Side-chain replacements in a nanobody against an ArsR family regulator

A tyrosine on a strand of the target, an ArsR family transcriptional regulator from Micrococcales, lies against a leucine and a tyrosine of the starting binder, a 117-residue nanobody. Nothing here is measured: all structures and effects on binding are computed.

Target sequence: MDESFDGAKIYRVLANDTRREILELLREPLKHFDNDKYLGYGLAIEGGICVQDIQRSLNISQSVASTYLKSMQDAGLLLSYRAGRWTYYRRDEKGIGAFSDWVRKTL

Starting binder: EVQLVESGGGLVQPGGSLTLSCAASGFTSRILLMAWYRQAPGKKRELVAFIFDDGTKAYMDSVKGRFTISRDNAKNSVYLQMNSLRAEDTAVYYCAAYGQGAPGDSWGQGTLVTVSS

Predicted structure:
């Protein structure tokens, strides 16, 4: 087990319904978000969804969305990058898979 | 200072091939995403392909099956192998790189690809 990996931390982060919904939204971004909008920005939707679109999809404040996305990134569930004024988030499938393995082995 | 240097452009006949290269330097954080864009005369810059540091990649439909993106994380370099080139692929090709959590996007000066008989 990687010393930086902390399954209990991830479990606590995912106890929140909205944070789980974020992972579900980001599983299939083409089904939930406008690809033509992202192409217009010169981005591929597979590379990530901006905070504003996540916020709007879940009808939550920007500060809540930003706090949740940051905590999920810090826990190893999301990756992010900046393009222009916006931060884009996508699933870290390596971190999510590690958590899935941890659950099978310890719970 | 962040720098991106493209190379490998040139004049090629339809059906031909070229390999574009881009080397990135000056990043203080891990480069998460590298991408190729192109801009034809009188048109807006468009995404061609992108690749993440874990190898996740995607292509625009118009180049899928003809272009291959790859990267060398140790050299902070990205490559675009362009095969079966067509006249509509004529453009200045730009490299872009995005650091994990770092502010802003970064662009090179571009390399010209001309496809004509």
């Amino acid at each position: 087990m990687d010393e930086s990996f902390d399954g209990a931390k991830i479990y606590r982060v995912l106890a929140n319904d909205t944070r789980r919904e974020i992972l579900e939204l980001l599983r299939e971004p083409l089904k939930h978000f406008d690809n033509d909008k992202y192409l217009g920005y010169g981005l591929a939707i597979e590379g990530g969804i901006c905070v504003q679109d996540i916020q709007r999809s879940l009808n939550i404040s920007q500060s809540v969305a930003s706090t949740y996305l940051k905590s999920m990134q810090d826990a190893g569930l999301l990756l992010s990058y900046r393009a222009g004024r916006w931060t884009y988030y996508r699933r870290d499938e390596k971190g999510i898979g590690a958590f899935s393995d941890w659950v099978r082995k310890t719970l | 200072e962040v720098q991106l240097v493209e190379s490998g452009g040139g004049l090629v006949q339809p059906g031909g091939s070229l390999t574009l290269s881009c080397a990135a330097s000056g990043f203080t954080s891990r480069i998460l995403l590298m991408a190729w864009y192109r801009q034809a005369p009188g048109k807006k810059r468009e995404l061609v392909a992108f690749i993440f540091d874990d190898g996740t990649k995607a292509y625009m439909d118009s180049v899928k099956g003809r272009f291959t993106i790859s990267r060398d994380n140790a050299k902070n370099s990205v490559y675009l192998q362009m095969n079966s080139l067509r006249a509509e692929d004529t453009a200045v090709y730009y490299c872009a790189a995005y650091g994990q959590g770092a502010p802003g996007d970064s662009w090179g000066q571009g390399t010209l690809v001309t496809v004509s008989s």

Numbering is sequential along each chain and follows no antibody scheme. Each mutant is made from, and compared with, the reference, meaning the best binder so far.

L32Q replaces a CDR1 leucine that rests against target Leu79. Our model estimates that it diminishes binding. The mutant cannot be placed reliably, but a polar amide is probably a poorer partner for the target's leucine.

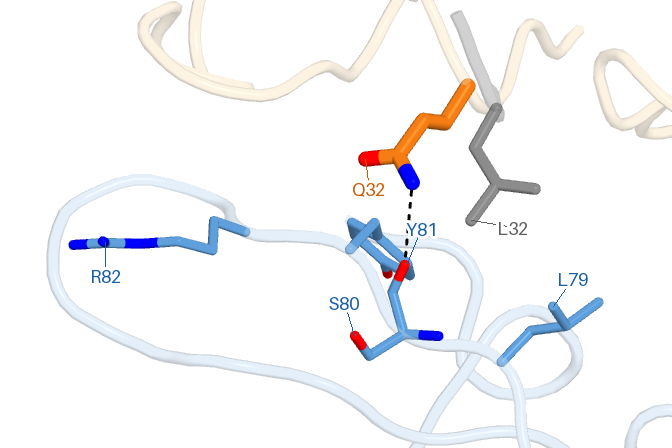
L32Q with target Leu79, Ser80, Tyr81 and Arg82, showing the old side chain in gray, the new in orange and the target's residues in blue. Only one of the repeated predictions is pictured each time, with dashes for its possible hydrogen bonds; the text follows the consensus of the predictions, so the two can differ.

G101V alters a CDR3 glycine that grazes target Ser80, Tyr81 and Arg82. When it is introduced, the modelled complex is weaker. No dependable structure emerges; a branched side chain may crowd the target strand or restrict the loop's backbone.

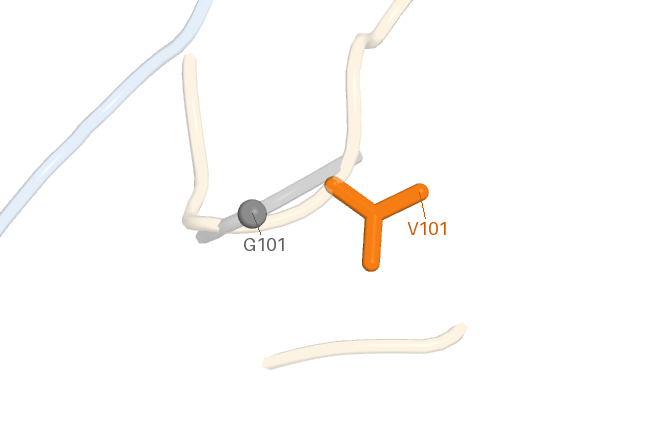
G101V, with no target residue near enough to draw.

A58Y enlarges a CDR2 alanine that only just reaches target Glu46. Carrying it, the binder is expected to attach more firmly, and this mutant becomes the reference. The ring lies against target Ala44 and Glu46, apparently covering surface that a methyl group leaves open.

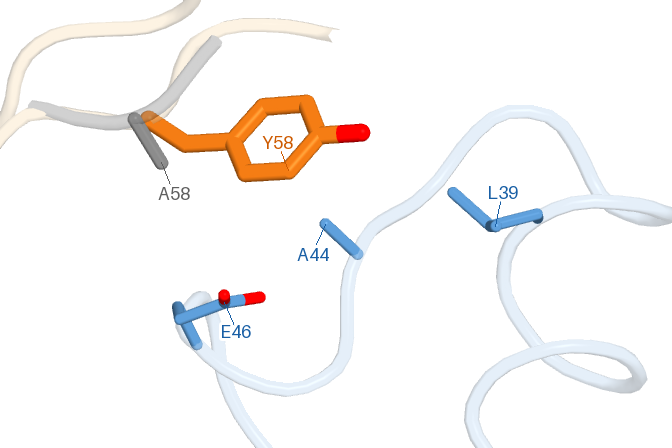
A58Y with target Leu39, Ala44 and Glu46.

Y98F removes the hydroxyl from a CDR3 tyrosine seated on target Tyr81 and Ala83. It is predicted to leave binding about unchanged and is not kept. Phenylalanine makes the same contacts, suggesting that the ring does the work.

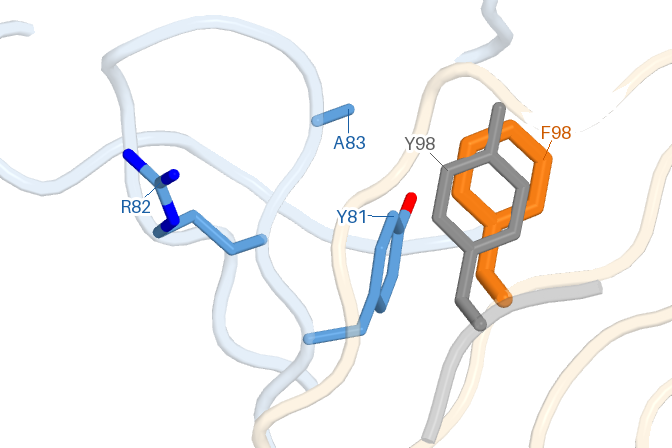
Y98F with target Tyr81, Arg82 and Ala83.

D105Q neutralizes a CDR3 aspartate in marginal contact with target Gly84. Once it is introduced, the nanobody becomes a far weaker binder in the model. Its placement is uncertain, and so faint an original contact does not explain the loss.

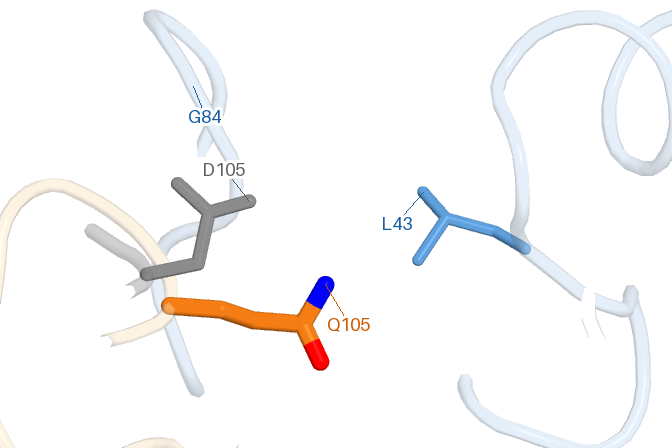
D105Q laid onto the reference pose, with target Leu43 and Gly84.

L33F+F52L+Y98L changes residues in all three CDRs that meet target Tyr81. Binder Phe52 also touches target Gly47 and Arg90, and binder Tyr98 touches target Ala83. Our model estimates that the combination greatly diminishes binding. It yields no trustworthy complex. The fit around the target tyrosine may be spoiled, although no single replacement can be blamed.

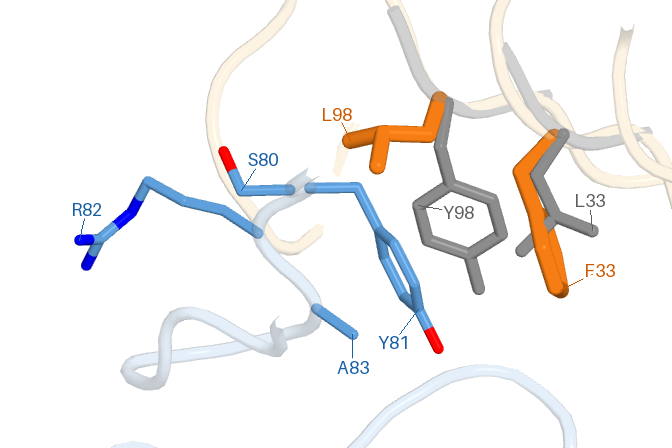
L33F and Y98L laid onto the reference pose, with target Ser80, Tyr81, Arg82 and Ala83.

Y58S+G99A+Q100M replaces the ring on target Ala44 and Glu46, a glycine grazing target Tyr81, and a glutamine grazing target Gln73, Leu79 and Ser80. With these replacements, the computed complex is weaker. Its geometry is unresolved. Losing the ring plausibly contributes, but the effects are not separated.

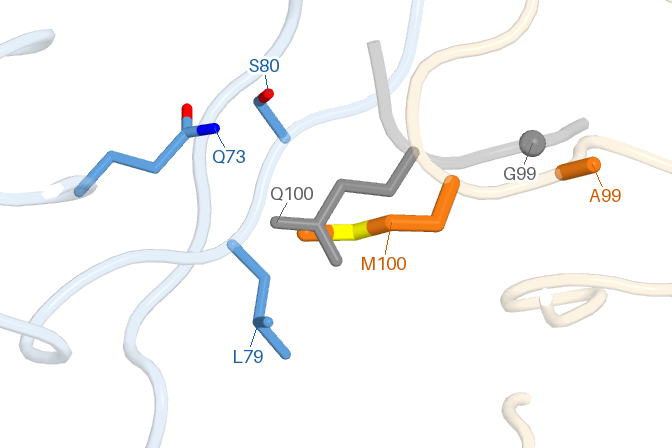
G99A and Q100M with target Gln73, Leu79 and Ser80.

F52P exchanges the CDR2 phenylalanine that lies against target Gly47, Tyr81 and Arg90. Carrying it, the binder is expected to attach less firmly. Proline retains only Arg90, while binder Phe50 loses target Gly47 and binder Tyr58 loses target Ala44. Binder Arg30 gains a salt bridge to target Asp92 but approaches the like charge of target Lys94. The lost aromatic packing probably outweighs the gains.

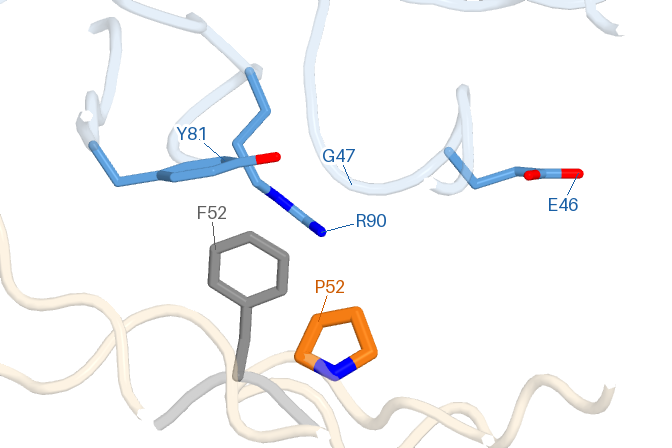
F52P with target Glu46, Gly47, Tyr81 and Arg90.

D54Q replaces a CDR2 aspartate that forms a salt bridge with target Arg90. Binding is predicted to stay about the same, so the reference stands. Glutamine hydrogen-bonds to target Asp92 instead, and one polar contact may compensate for the other.

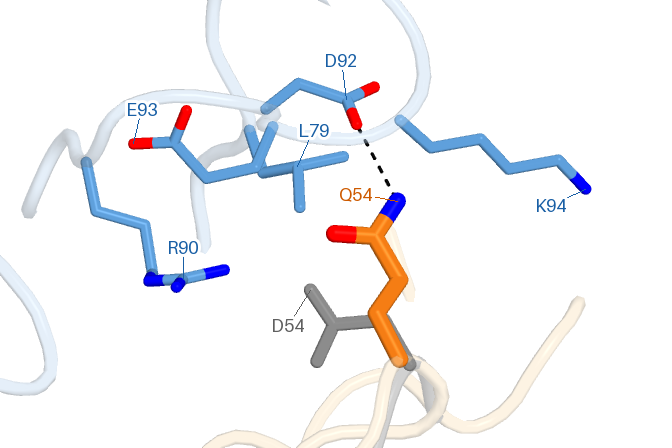
D54Q with target Arg90, Asp92 and their neighbors.

T56K lengthens a CDR2 residue that rests on target Arg90 and hydrogen-bonds to it. Once it is introduced, the nanobody becomes a far tighter binder in the model, and the reference now carries T56K+A58Y. Lysine spans target Glu46 and Arg90, and binder Gly101 gains a backbone-to-backbone hydrogen bond with target Ser80. That bond may help, as may a long, positive side chain beside the glutamate, despite the nearby arginine.

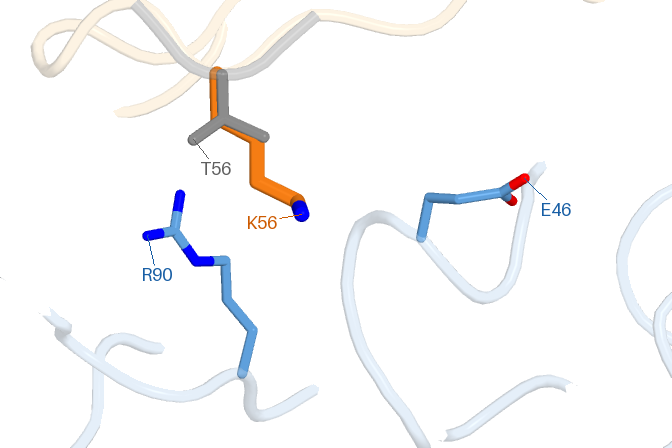
T56K with target Glu46 and Arg90.

P103G replaces a CDR3 proline that brushes target Arg82. Our model estimates that it greatly diminishes binding. Glycine only skims target Arg82, Ala83 and Gly84. Binder Leu32 loses target Tyr81, and binder Gly101 loses its bond to target Ser80. In this version of the loop, proline may hold the backbone in position for pairing.

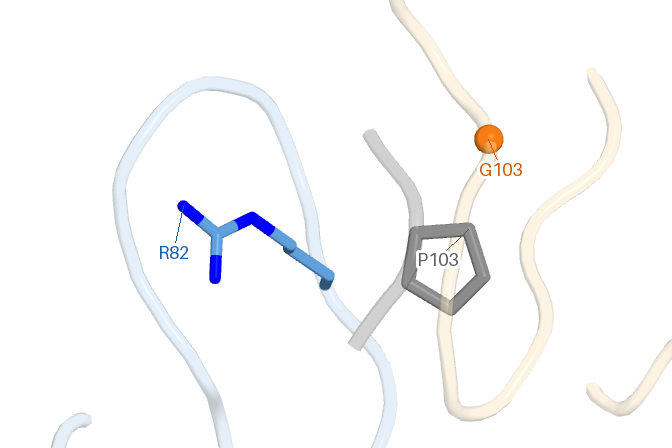
P103G with target Arg82, the old binder laid onto the new pose.

L33M+G99L+A102D changes a leucine set against target Tyr81, a glycine grazing target Ser80 and Tyr81, and an alanine grazing target Arg82. When they are introduced, the modelled complex is weaker. Methionine adds contact with target Gly47, and binder Asp102 and Asp53 form salt bridges with target Arg82 and Arg90, respectively. However, binder Leu32 leaves target Tyr81, and binder Phe50 shifts from target Glu46 and Gly47 to Leu43. The new charge pairs apparently do not repay the disturbed packing.

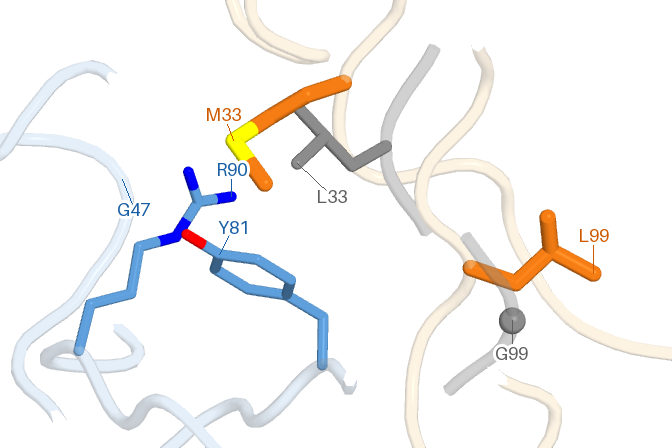
L33M and G99L with target Gly47, Tyr81 and Arg90.

L33R+Y58G+P103T replaces the leucine on target Tyr81, the tyrosine on target Ala44 and Glu46, and the proline near target Arg82. Carrying this set, the binder is expected to attach far less firmly. No reliable arrangement is found. A charge amid nonpolar packing, a missing ring and an altered loop could each contribute.

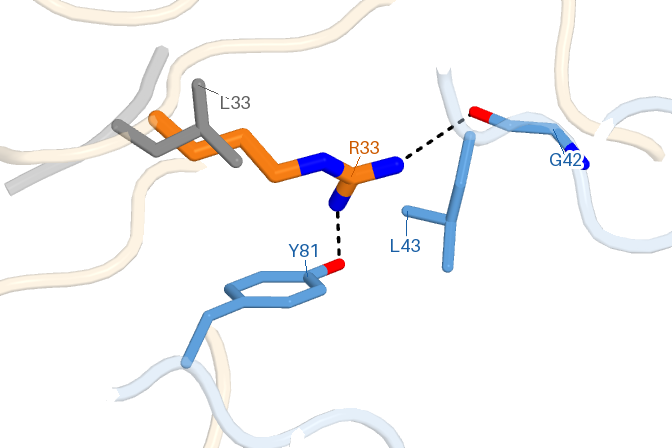
L33R with target Gly42, Leu43 and Tyr81.

Q100R adds a charge at a CDR3 position that lightly touches target Gln73, Leu79 and Ser80. It is predicted to weaken binding sharply. Arginine lies against target Gln73 and forms a salt bridge with target Asp74, but binder Gly101 loses its bond to target Ser80. Binder Phe50 and Phe52 also lose target Gly47 and Tyr81, respectively. Reaching the new partners may pull the binder off its seat.

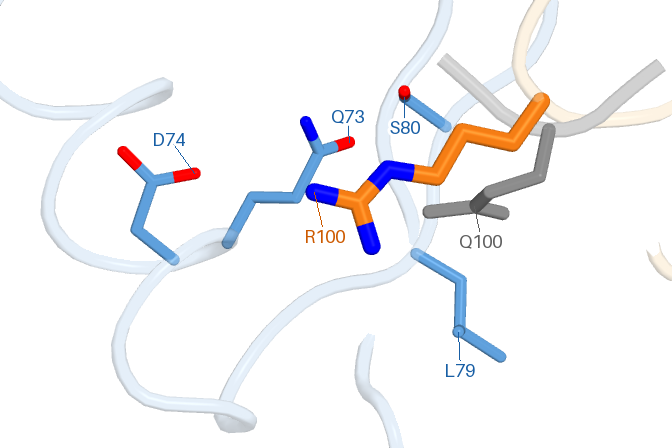
Q100R with target Gln73, Asp74, Leu79 and Ser80.

L33M alone replaces the CDR1 leucine on target Tyr81. With it, the nanobody becomes a weaker binder in the model. Methionine touches target Gly47 and Tyr81, while binder Leu32 and Phe50 lose the same contacts as in L33M+G99L+A102D. The longer side chain may therefore account for that earlier decline too.

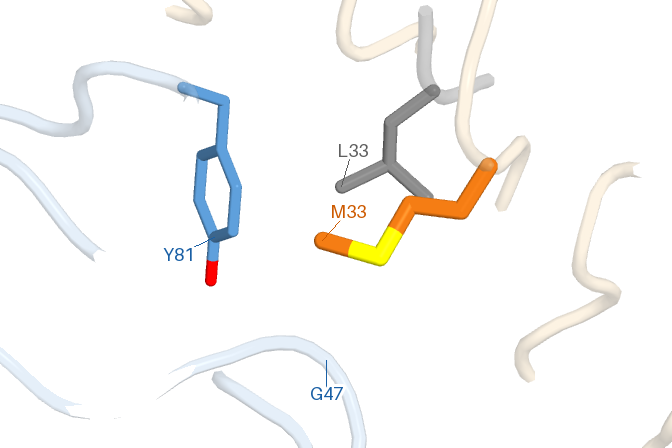
L33M with target Gly47 and Tyr81.

R30V shortens a CDR1 arginine in slight contact with target Leu79. Our model estimates that it greatly diminishes binding. Valine makes no lasting contact with the target, a change too small to explain the result.

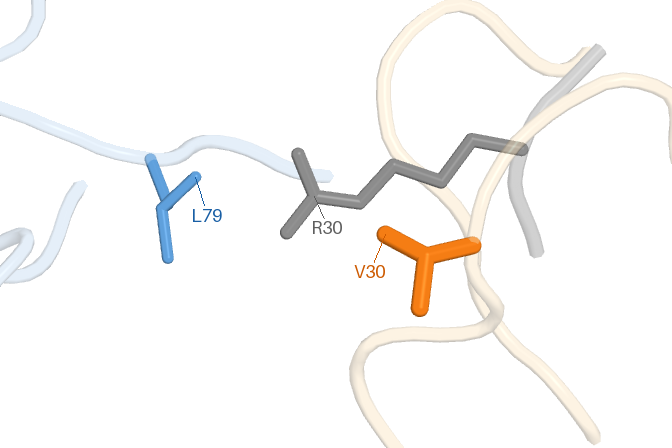
R30V with target Leu79.

D105Y puts a ring in place of the aspartate that skims target Arg82 and Gly84. When it is introduced, the computed complex is far weaker. The binder has no well-defined position. Because glutamine also fares badly here, the negative charge or its influence on loop shape may matter.

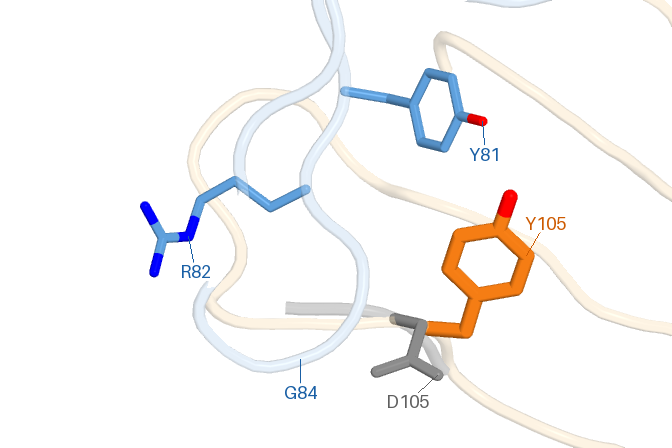
D105Y with target Tyr81, Arg82 and Gly84.

Y98F+G99L+P103G changes the CDR3 tyrosine on target Tyr81 and Ala83, the glycine grazing target Ser80 and Tyr81, and the proline brushing target Arg82. Carrying all three, the binder is expected to attach more firmly, and the mutant becomes the reference. In the binder, Phe98 keeps the ring's contacts, Leu99 touches the strand only lightly, and Gly103 has no steady partner. Binder Gly101 adds a backbone-to-backbone hydrogen bond with target Arg82. Since P103G alone is strongly unfavorable and Y98F is neutral in an earlier reference, the replacements probably reshape the loop together; none can be credited individually.

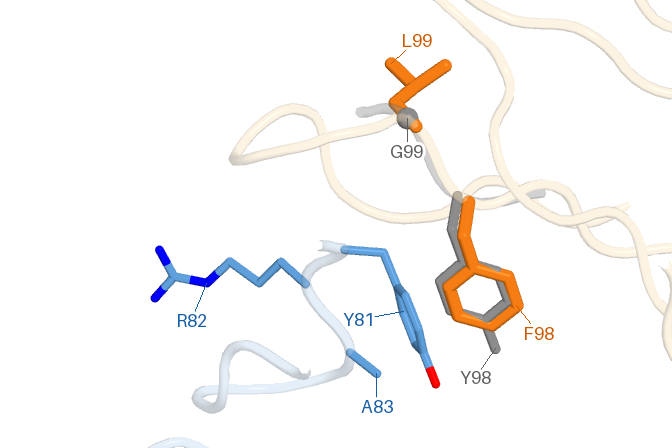
Y98F and G99L with target Tyr81, Arg82 and Ala83.

The best design overall carries T56K+A58Y+Y98F+G99L+P103G. It is predicted to bind far better than the starting nanobody, and its interface is modelled with confidence.

Final binder: EVQLVESGGGLVQPGGSLTLSCAASGFTSRILLMAWYRQAPGKKRELVAFIFDDGKKYYMDSVKGRFTISRDNAKNSVYLQMNSLRAEDTAVYYCAAFLQGAGGDSWGQGTLVTVSS

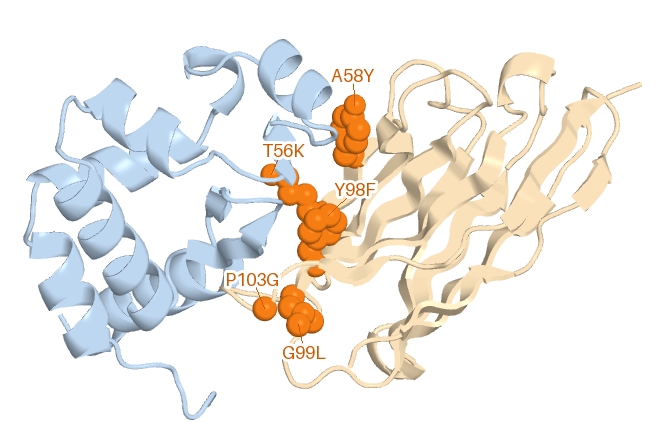
The whole final complex, with the target in pale blue, the binder in pale orange and side chains that differ from the start as orange spheres.

The predictions favor a binder that surrounds target Tyr81 with leucines at 32 and 33 and aromatic rings at 52 and 98, the last either tyrosine or phenylalanine. They favor glycine at binder position 101, whose backbone pairs with target Ser80 and Arg82. The target stretch from Gly42 to Gly47 is covered by binder Tyr37, Leu47 and Phe50, which remain untested, and by a tyrosine at 58. Lysine is preferred to threonine at binder position 56, where it lies against target Glu46 and Arg90 and, in the final complex, hydrogen-bonds to the glutamate's backbone. Binder position 54 accepts aspartate or glutamine.

The predictions argue against glutamine at binder position 32, methionine at 33, proline at 52, arginine at 100 and valine at 101, and against salt bridges gained at the cost of packing or backbone pairing. They favor keeping binder Arg30 and Asp105 despite their slight contacts, and they support glycine at 103 only alongside the accompanying CDR3 replacements.